Antibody edits against a DUF255 domain-containing protein

The target was a DUF255 domain-containing protein from Campylobacterales: MRLSFILMIFASLLFGEHIRWQSDFEKTLIEAKKEQKDILLLVLKRDCKDCKNIFRDIFTDKEVTKRVNDKYISIVVFFEAKDSYPVELFYTQQFPALFFVSRKDELFLNAPLFGAFTKESLLNSL

The starting antibody Fv, numbered sequentially along each chain, was: VH: EVQLVQSGAEVKKPGASVKVSCKASGYILDSLFSHWVRQAPGQGLEWIGGIVLKYGKAKYRQKFQGRVTMTADTSTSTVYMELSSLRSEDTAVYYCARSQFLKYGGKLAIAMAVWGQGTLVTVSS VL: DVQVTQSPSSLSASVGDRVTITCRSSQSVDTATGPNTLSWYLHKPGKAPQLLIYEISKRASGVPDRFSGSGSGTDFTLTISSLQPEDFATYYCMQKDPNFATFGQGTKVEIK

Predicted structure:
Amino acid sequence: MRLSFILMIFASLLFGEHIRWQSDFEKTLIEAKKEQKDILLLVLKRDCKDCKNIFRDIFTDKEVTKRVNDKYISIVVFFEAKDSYPVELFYTQQFPALFFVSRKDELFLNAPLFGAFTKESLLNSL
Amino acid sequence: EVQLVQSGAEVKKPGASVKVSCKASGYILDSLFSHWVRQAPGQGLEWIGGIVLKYGKAKYRQKFQGRVTMTADTSTSTVYMELSSLRSEDTAVYYCARSQFLKYGGKLAIAMAVWGQGTLVTVSS
Amino acid sequence: DVQVTQSPSSLSASVGDRVTITCRSSQSVDTATGPNTLSWYLHKPGKAPQLLIYEISKRASGVPDRFSGSGSGTDFTLTISSLQPEDFATYYCMQKDPNFATFGQGTKVEIK
């Protein structure tokens, strides 16, 4: 009985990997430096179908979640909350927008992705 | 409605440092850049760098990296630029400017819409 | 570093003339899809610079309609359709990406 329960716990951990989305920009920078990872910054807008679709379809994919978690600390921000992040550094008129951000100087490691980007385009940028 | 007021003119000797202040009155959005731009006699406008007030993060033109430091005090809505190891070619009028959102149709743009009056810094022996 | 080049560096004109100033950026600008932008500023001696045009072609508040901006990619133009006495000044284009800004060398518009 106890051995079977332990095996269930290990199976849960193995199948439960997901992206842990931060919401505080400064805490994300601190965590990125501590973990020696860069930052994946996702800008959303309210009432955005493509924003919902990328969460449902792309950021639930096992290969995506593993590659993201290996390399990045992930943060999500809303364009309408303009005081919550350095909005000028991550300015966009297309949503969603995904930025690949150096922990050292906050410059872009890769070209940003905009709109309904694909799993393939994301994996190629990771 | 936003006004930027800079500190007064400065006269410095070569090798010294100067610290110029820029205080905002009216509504400001601390998540946008405050910029520093200079014009030396007979020269054009030259962007030195900028700082995001809320986060204290600065970006500098490489030419000035190592000699310039920009800081911010959110409680007074004031940004500072300190330039060290001054040379005669640093003689210029120094302007601060603020990025603002500008509304056009159903969209927002960002531009350096508000400028301070300028601060003359003279470097001479 | 991005390079921004204006032409001409100076010109002499009379009131009523049509004035055209060109700007070339070493980095492409597409405000519809990218974060880079191009803007134009007016600067008179003893005064602060003034924003004229933002996002290539949009006039800032209070800027007369004789000022227009155009262009795409790397090539941009400021046009003053009928020069007025208050328009004698130095004009600058500026390219900005999210982190850095670069002014052109300026174009001085002088009275003939």

Every structure and binding effect described here was computed, not measured.

The first candidate carried light-chain A32->Y, which tended to leave predicted binding alone. The alanine, in CDR-L1, had only grazed target Q94. The tyrosine made a backbone hydrogen bond to that residue, and heavy-chain Y104 gained a bond to target Q93. These additions brought no clear benefit, so the starting design remained the incumbent, the best so far.

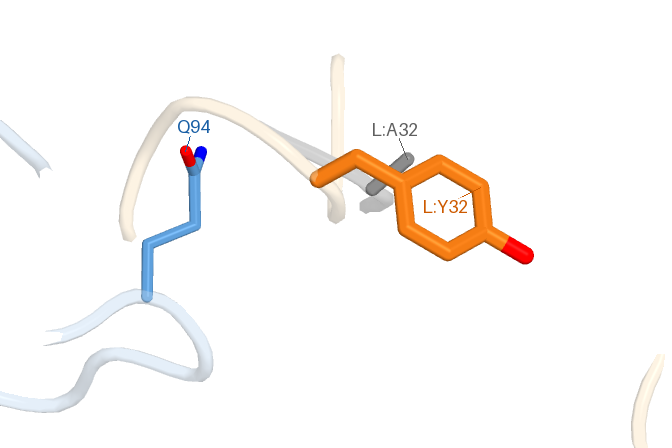
Light-chain A32->Y beside target Q94, with the old side chain in gray, the new one in orange and the target in blue. Here and below, any dashes link polar atoms that lie close in one sampled model; a bond that most other predictions lack is treated as absent in the text.

With heavy-chain I110->F and light-chain N99->Y together, predicted binding diminished. In CDR-H3, the phenylalanine kept the isoleucine's contacts with target E88 and Y91 and added V87. In CDR-L3, the tyrosine reached beyond target L107 to L89 and E106, bonding to the E106 backbone. However, heavy-chain L32 lost target V87, heavy-chain F101 lost target Y91, and light-chain F100 lost target L107. The larger rings may have displaced their neighbors, though neither edit could be blamed alone. Both were dropped.

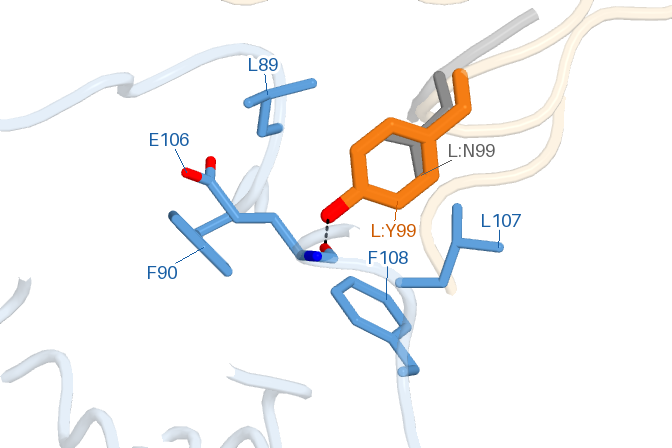
Light-chain N99->Y with target L89, F90, E106, L107 and F108.

Relative to the incumbent, light-chain P98->I seemed to disfavor complex formation in the model. Isoleucine lay against target L89 and F108 just as proline had, but the adjacent light-chain N99 and F100 both lost target L107, and heavy-chain F101 lost target Y91. Proline restricts the backbone, so it may have held CDR-L3 in a shape that served its neighbors. It was retained.

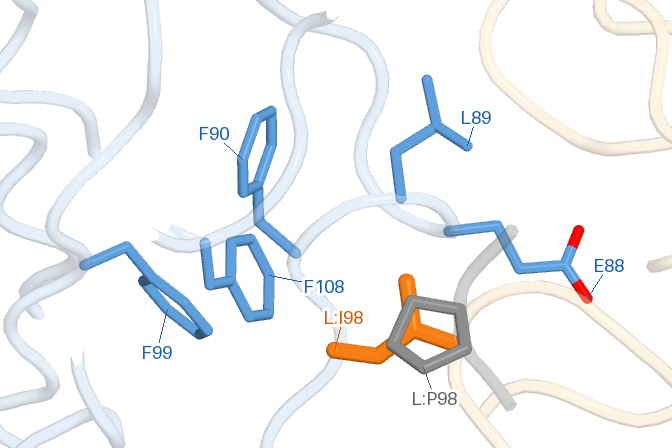
Light-chain P98->I among target E88, L89, F90, F99 and F108.

For heavy-chain L32->Y with heavy-chain K54->Q, the predicted outcome was a large loss of affinity. The CDR-H1 leucine had rested against target V87 and E88, and the CDR-H2 lysine had hydrogen-bonded to the backbone of target D83. The candidate could not be placed reliably on the target, so there were no new contacts to explain the loss or to separate the edits. Neither was kept.

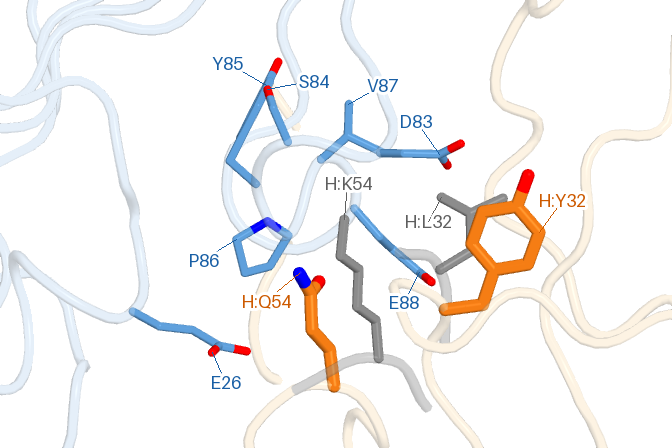
Heavy-chain L32->Y and K54->Q with target E26 and the stretch from D83 to E88.

Next came heavy-chain L29->R and K57->R, which together tended to leave predicted binding unchanged. In CDR-H1, the leucine had only brushed target K82 and D83, whereas the arginine leaned on K82 and formed a salt bridge with D83. In CDR-H2, the other arginine kept the lysine's salt bridge to target E106 without its close approach to the like charge of target K33. Possibly offsetting this, heavy-chain D30 came near the similarly negative target D83, and heavy-chain F101 lost target Y91. The incumbent stayed.

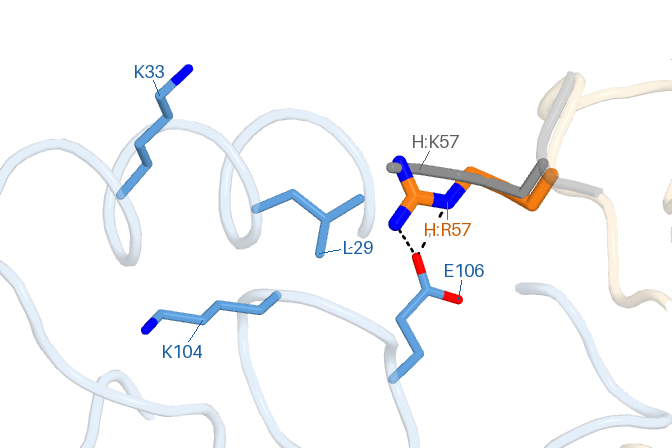
Heavy-chain K57->R with target L29, K33, K104 and E106.

In the light-chain P98->V candidate, modelled binding was diminished. Valine preserved the contacts with target L89 and F108, yet light-chain F100 again let go of target L107. Branched hydrophobic side chains of different sizes had now fared alike, which suggested that proline's ring mattered for more than its nonpolar surface. The edit was discarded.

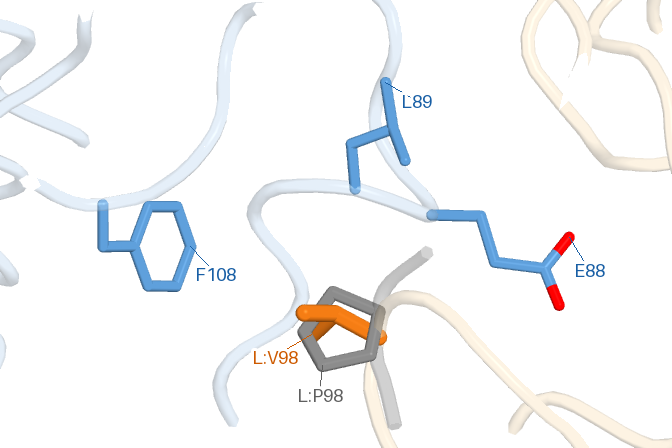
Light-chain P98->V with target E88, L89 and F108.

Against the incumbent, heavy-chain Y55->F seemed to leave predicted complex formation unaffected. Removing the hydroxyl cost this CDR-H2 residue its hydrogen bonds to the backbone of target S84 and Y85, but the ring still lay against target F25, E26, Y85 and P86, and now S84. The ring may have been the main contributor, or gains elsewhere, including a backbone bond between heavy-chain S31 and target V87, may have compensated. Tyrosine stayed.

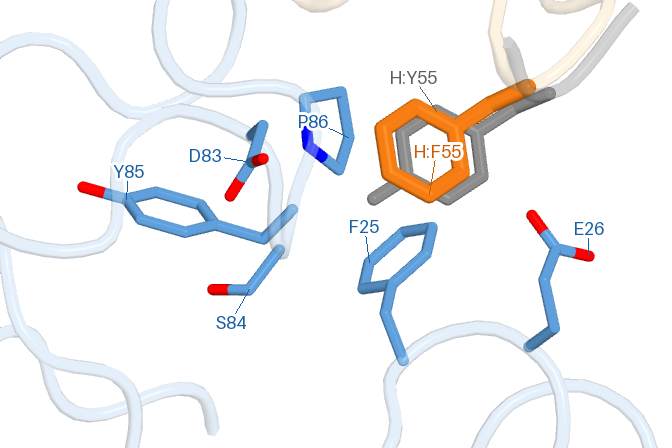
Heavy-chain Y55->F with target F25, E26 and D83 through P86.

For heavy-chain L32->I paired with heavy-chain F101->L, the prediction was a steep loss of affinity. Isoleucine barely reached target V87 and E88, where leucine had sat snugly. In CDR-H3, the new leucine kept the phenylalanine's contacts with target K82 and V87 but not Y91. Both edits thinned the packing around the same patch, a plausible cause that new hydrogen bonds elsewhere apparently did not offset. Their separate shares were unknown, and both were set aside.

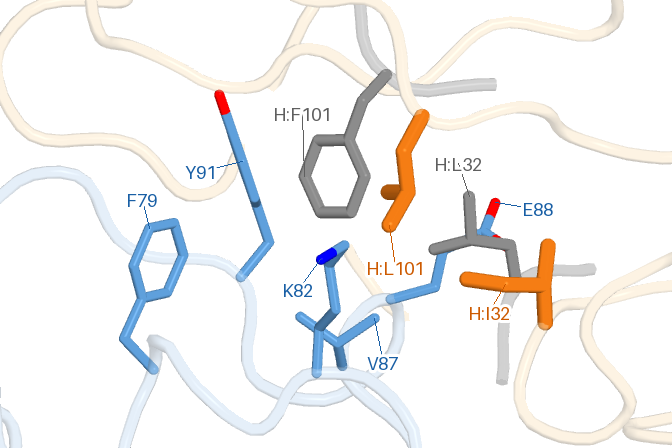
Heavy-chain L32->I and F101->L with target F79, K82, V87, E88 and Y91.

Then came light-chain N99->H, which tended to improve predicted binding. Asparagine had touched only target L107. Histidine kept that contact, added target F108 and hydrogen-bonded to the backbone of target E106, while heavy-chain S31 gained a backbone bond with target V87. A compact ring with polar nitrogens probably suited a spot where hydrophobic side chains bordered an available backbone group. This candidate became the incumbent.

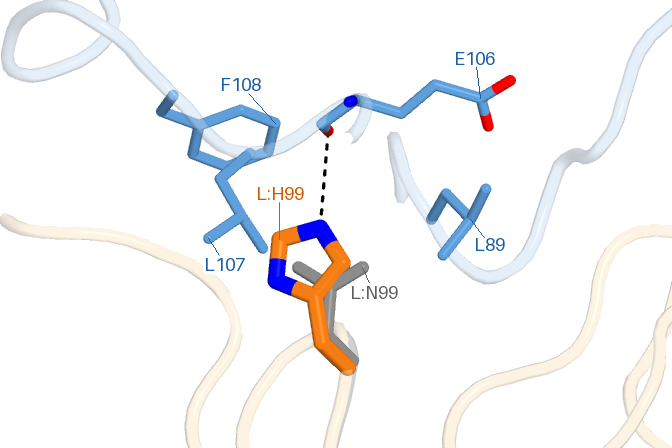
Light-chain N99->H with target L89, E106, L107 and F108.

With heavy-chain S31->E and Y55->F, computed binding diminished sharply. The CDR-H1 serine had hydrogen-bonded to the backbones of target K82 and V87. Glutamate lost those bonds and instead lay against target K82, V87 and the negatively charged D83. The phenylalanine again kept the ring contacts without the hydroxyl's bonds. Since Y55->F alone had been about neutral on the earlier incumbent, suspicion fell on the glutamate's length and charge, although a combined effect remained possible. Neither edit was carried forward.

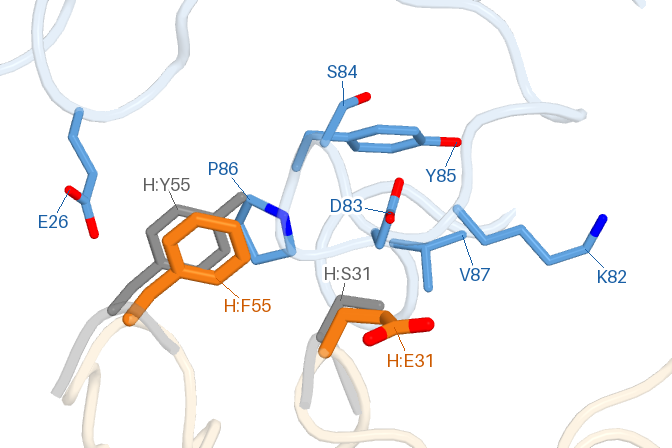
Heavy-chain S31->E and Y55->F with target E26 and K82 through V87.

Relative to the incumbent, heavy-chain S99->Y seemed to strongly disfavor the modelled complex. This CDR-H3 serine had hydrogen-bonded to target E88, and tyrosine merely pressed against it. Heavy-chain H35 picked up a bond to that glutamate, but heavy-chain L32 lost contact with it and heavy-chain S31 lost its backbone bond to target V87. The ring was probably too bulky for the space, and serine was kept.

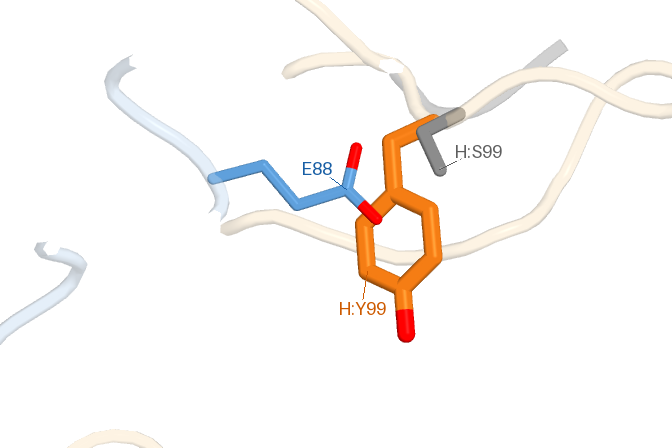
Heavy-chain S99->Y beside target E88.

For heavy-chain K59->R, the predicted outcome was little change in affinity. This CDR-H2 position switched its hydrogen bond from the backbone of target D105 to that of E106 and gained contact with L107. Heavy-chain V52 and K57 also reached target L89, but light-chain H99 lost its own bond to the target E106 backbone. It looked like an even trade, and the incumbent stood.

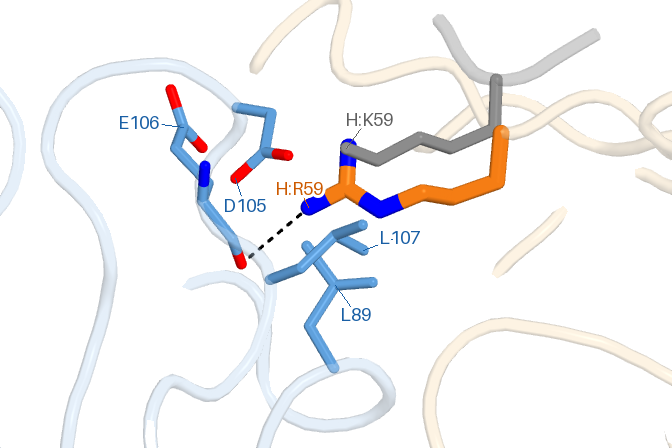
Heavy-chain K59->R with target L89, D105, E106 and L107.

The next candidate carried heavy-chain S31->T, which tended to improve modelled binding. Threonine retained the serine's bonds to the backbones of target K82 and V87 and added contact with target D83 and Y85. Light-chain H99 also reached target L89, although heavy-chain K57 moved near the like charge of target K33. Unlike glutamate, threonine added a little bulk while keeping a short, neutral hydroxyl side chain, which likely explained the difference. It joined light-chain H99 in the incumbent.

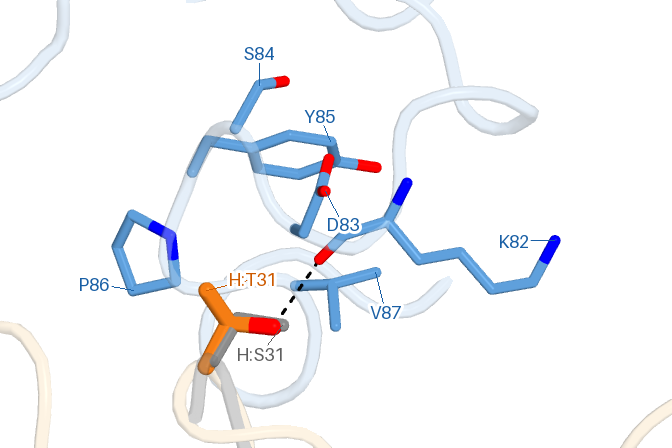
Heavy-chain S31->T along target K82 through V87.

With heavy-chain L108->E and light-chain P35->Q, predicted binding was enhanced. In CDR-H3, glutamate gave up the leucine's contact with target F79 and backbone bond to Q93, kept the backbone bond to Y91, and formed a salt bridge with K82. In CDR-L1, proline had scarcely met target Y91, whereas glutamine bonded to its backbone and rested against target F114. Elsewhere, heavy-chain V52 met target L89, and heavy-chain K59 gained a salt bridge to target E106 and contact with L107. Either new polar partner could have helped, and the edits entered the incumbent together.

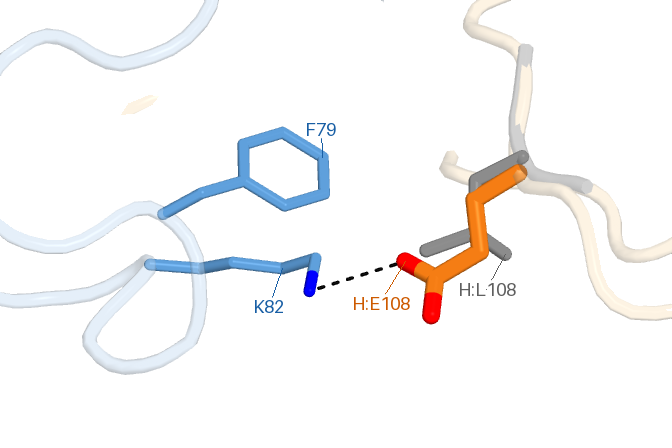
Heavy-chain L108->E with target F79 and K82.

Compared with that incumbent, heavy-chain F33->K seemed to leave computed complex formation about the same. The CDR-H1 lysine kept the backbone hydrogen bond and contact with target E88 but lost the ring's contact with target L89. Other contacts shifted both ways, with light-chain H99, for example, trading target F108 for E106. A backbone bond needs no particular side chain, which may explain the tolerance. Phenylalanine stayed.

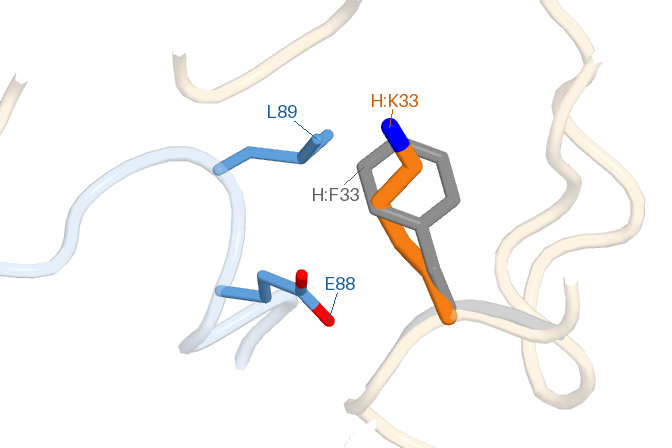
Heavy-chain F33->K with target E88 and L89.

For heavy-chain S99->N, the prediction was a loss of affinity. Asparagine still hydrogen-bonded to target E88 and also pressed against it, but heavy-chain V52 lost target L89 and heavy-chain K59 lost target L107. Taken with the heavier loss for tyrosine, this suggested that small size mattered here even when the hydrogen bond survived. Serine again stayed.

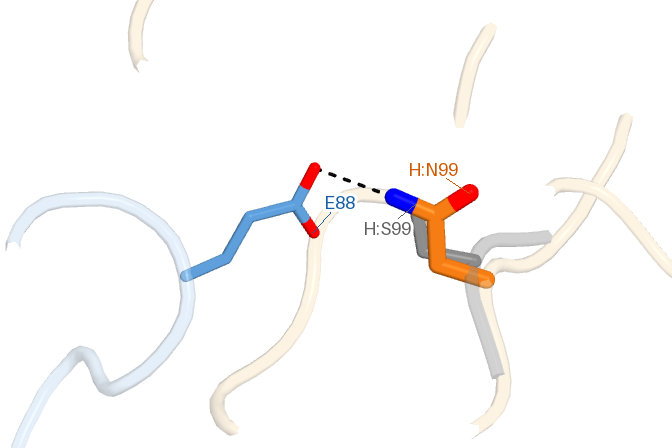
Heavy-chain S99->N beside target E88.

Another candidate carried heavy-chain V52->E, which tended to worsen predicted binding greatly. The CDR-H2 valine had sat against target L89, while glutamate found no stable partner. Heavy-chain T31 lost its backbone bond to target V87, and target E106 lost both its salt bridge with heavy-chain K59 and its bond from light-chain H99. An unpaired charge beside a leucine is costly to shield from water, and it may have unsettled the wider interface. The edit was dropped.

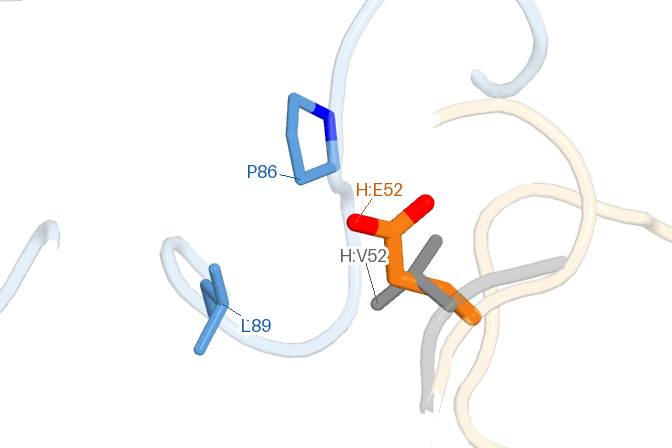
Heavy-chain V52->E with target P86 and L89.

The best design overall combined heavy-chain S31->T and L108->E with light-chain P35->Q and N99->H. It was predicted to bind far better than the start, with a confidently modelled interface. Its sequence was: VH: EVQLVQSGAEVKKPGASVKVSCKASGYILDTLFSHWVRQAPGQGLEWIGGIVLKYGKAKYRQKFQGRVTMTADTSTSTVYMELSSLRSEDTAVYYCARSQFLKYGGKEAIAMAVWGQGTLVTVSS VL: DVQVTQSPSSLSASVGDRVTITCRSSQSVDTATGQNTLSWYLHKPGKAPQLLIYEISKRASGVPDRFSGSGSGTDFTLTISSLQPEDFATYYCMQKDPHFATFGQGTKVEIK

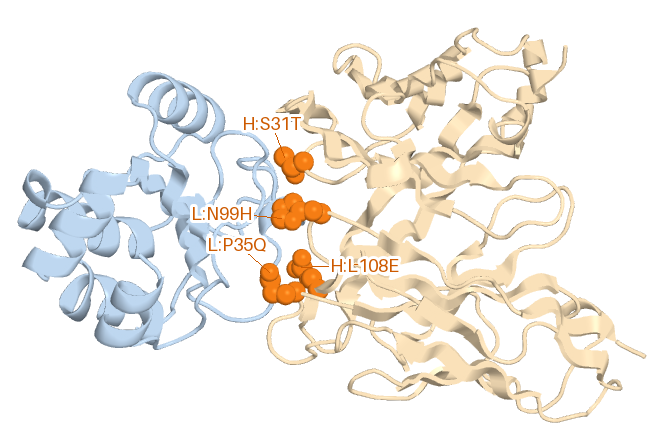
The whole final complex, with the target in pale blue, the binder in pale orange and the side chains that differ from the start as orange spheres.

The predictions favored a close fit around target V87, E88, L89 and Y91. Target E88 took a hydrogen bond from the small heavy-chain S99, a backbone bond from heavy-chain F33 and a salt bridge from light-chain K96. Hydrophobic heavy-chain L32, V52, F101 and I110 covered this patch, with light-chain P98 against target L89 and F108.

Around that center, the predictions favored side chains that combined packing with a bond to the target's backbone: threonine at heavy-chain 31, histidine at light-chain 99 and, as part of a pair of edits, glutamine at light-chain 35. Its companion, heavy-chain E108, matched the charge of target K82, while heavy-chain K57 and K59 matched target E106. At heavy-chain 55, either tyrosine or phenylalanine served against target F25, Y85 and P86.

The predictions disfavored larger side chains at heavy-chain 99, branched replacements for light-chain P98, and glutamate at heavy-chain 52 and probably 31. Both pairs of edits that replaced heavy-chain L32 also fared badly, as did the pair placing aromatic rings at heavy-chain 110 and light-chain 99. In general, new contacts were predicted to help most when neighboring residues kept theirs.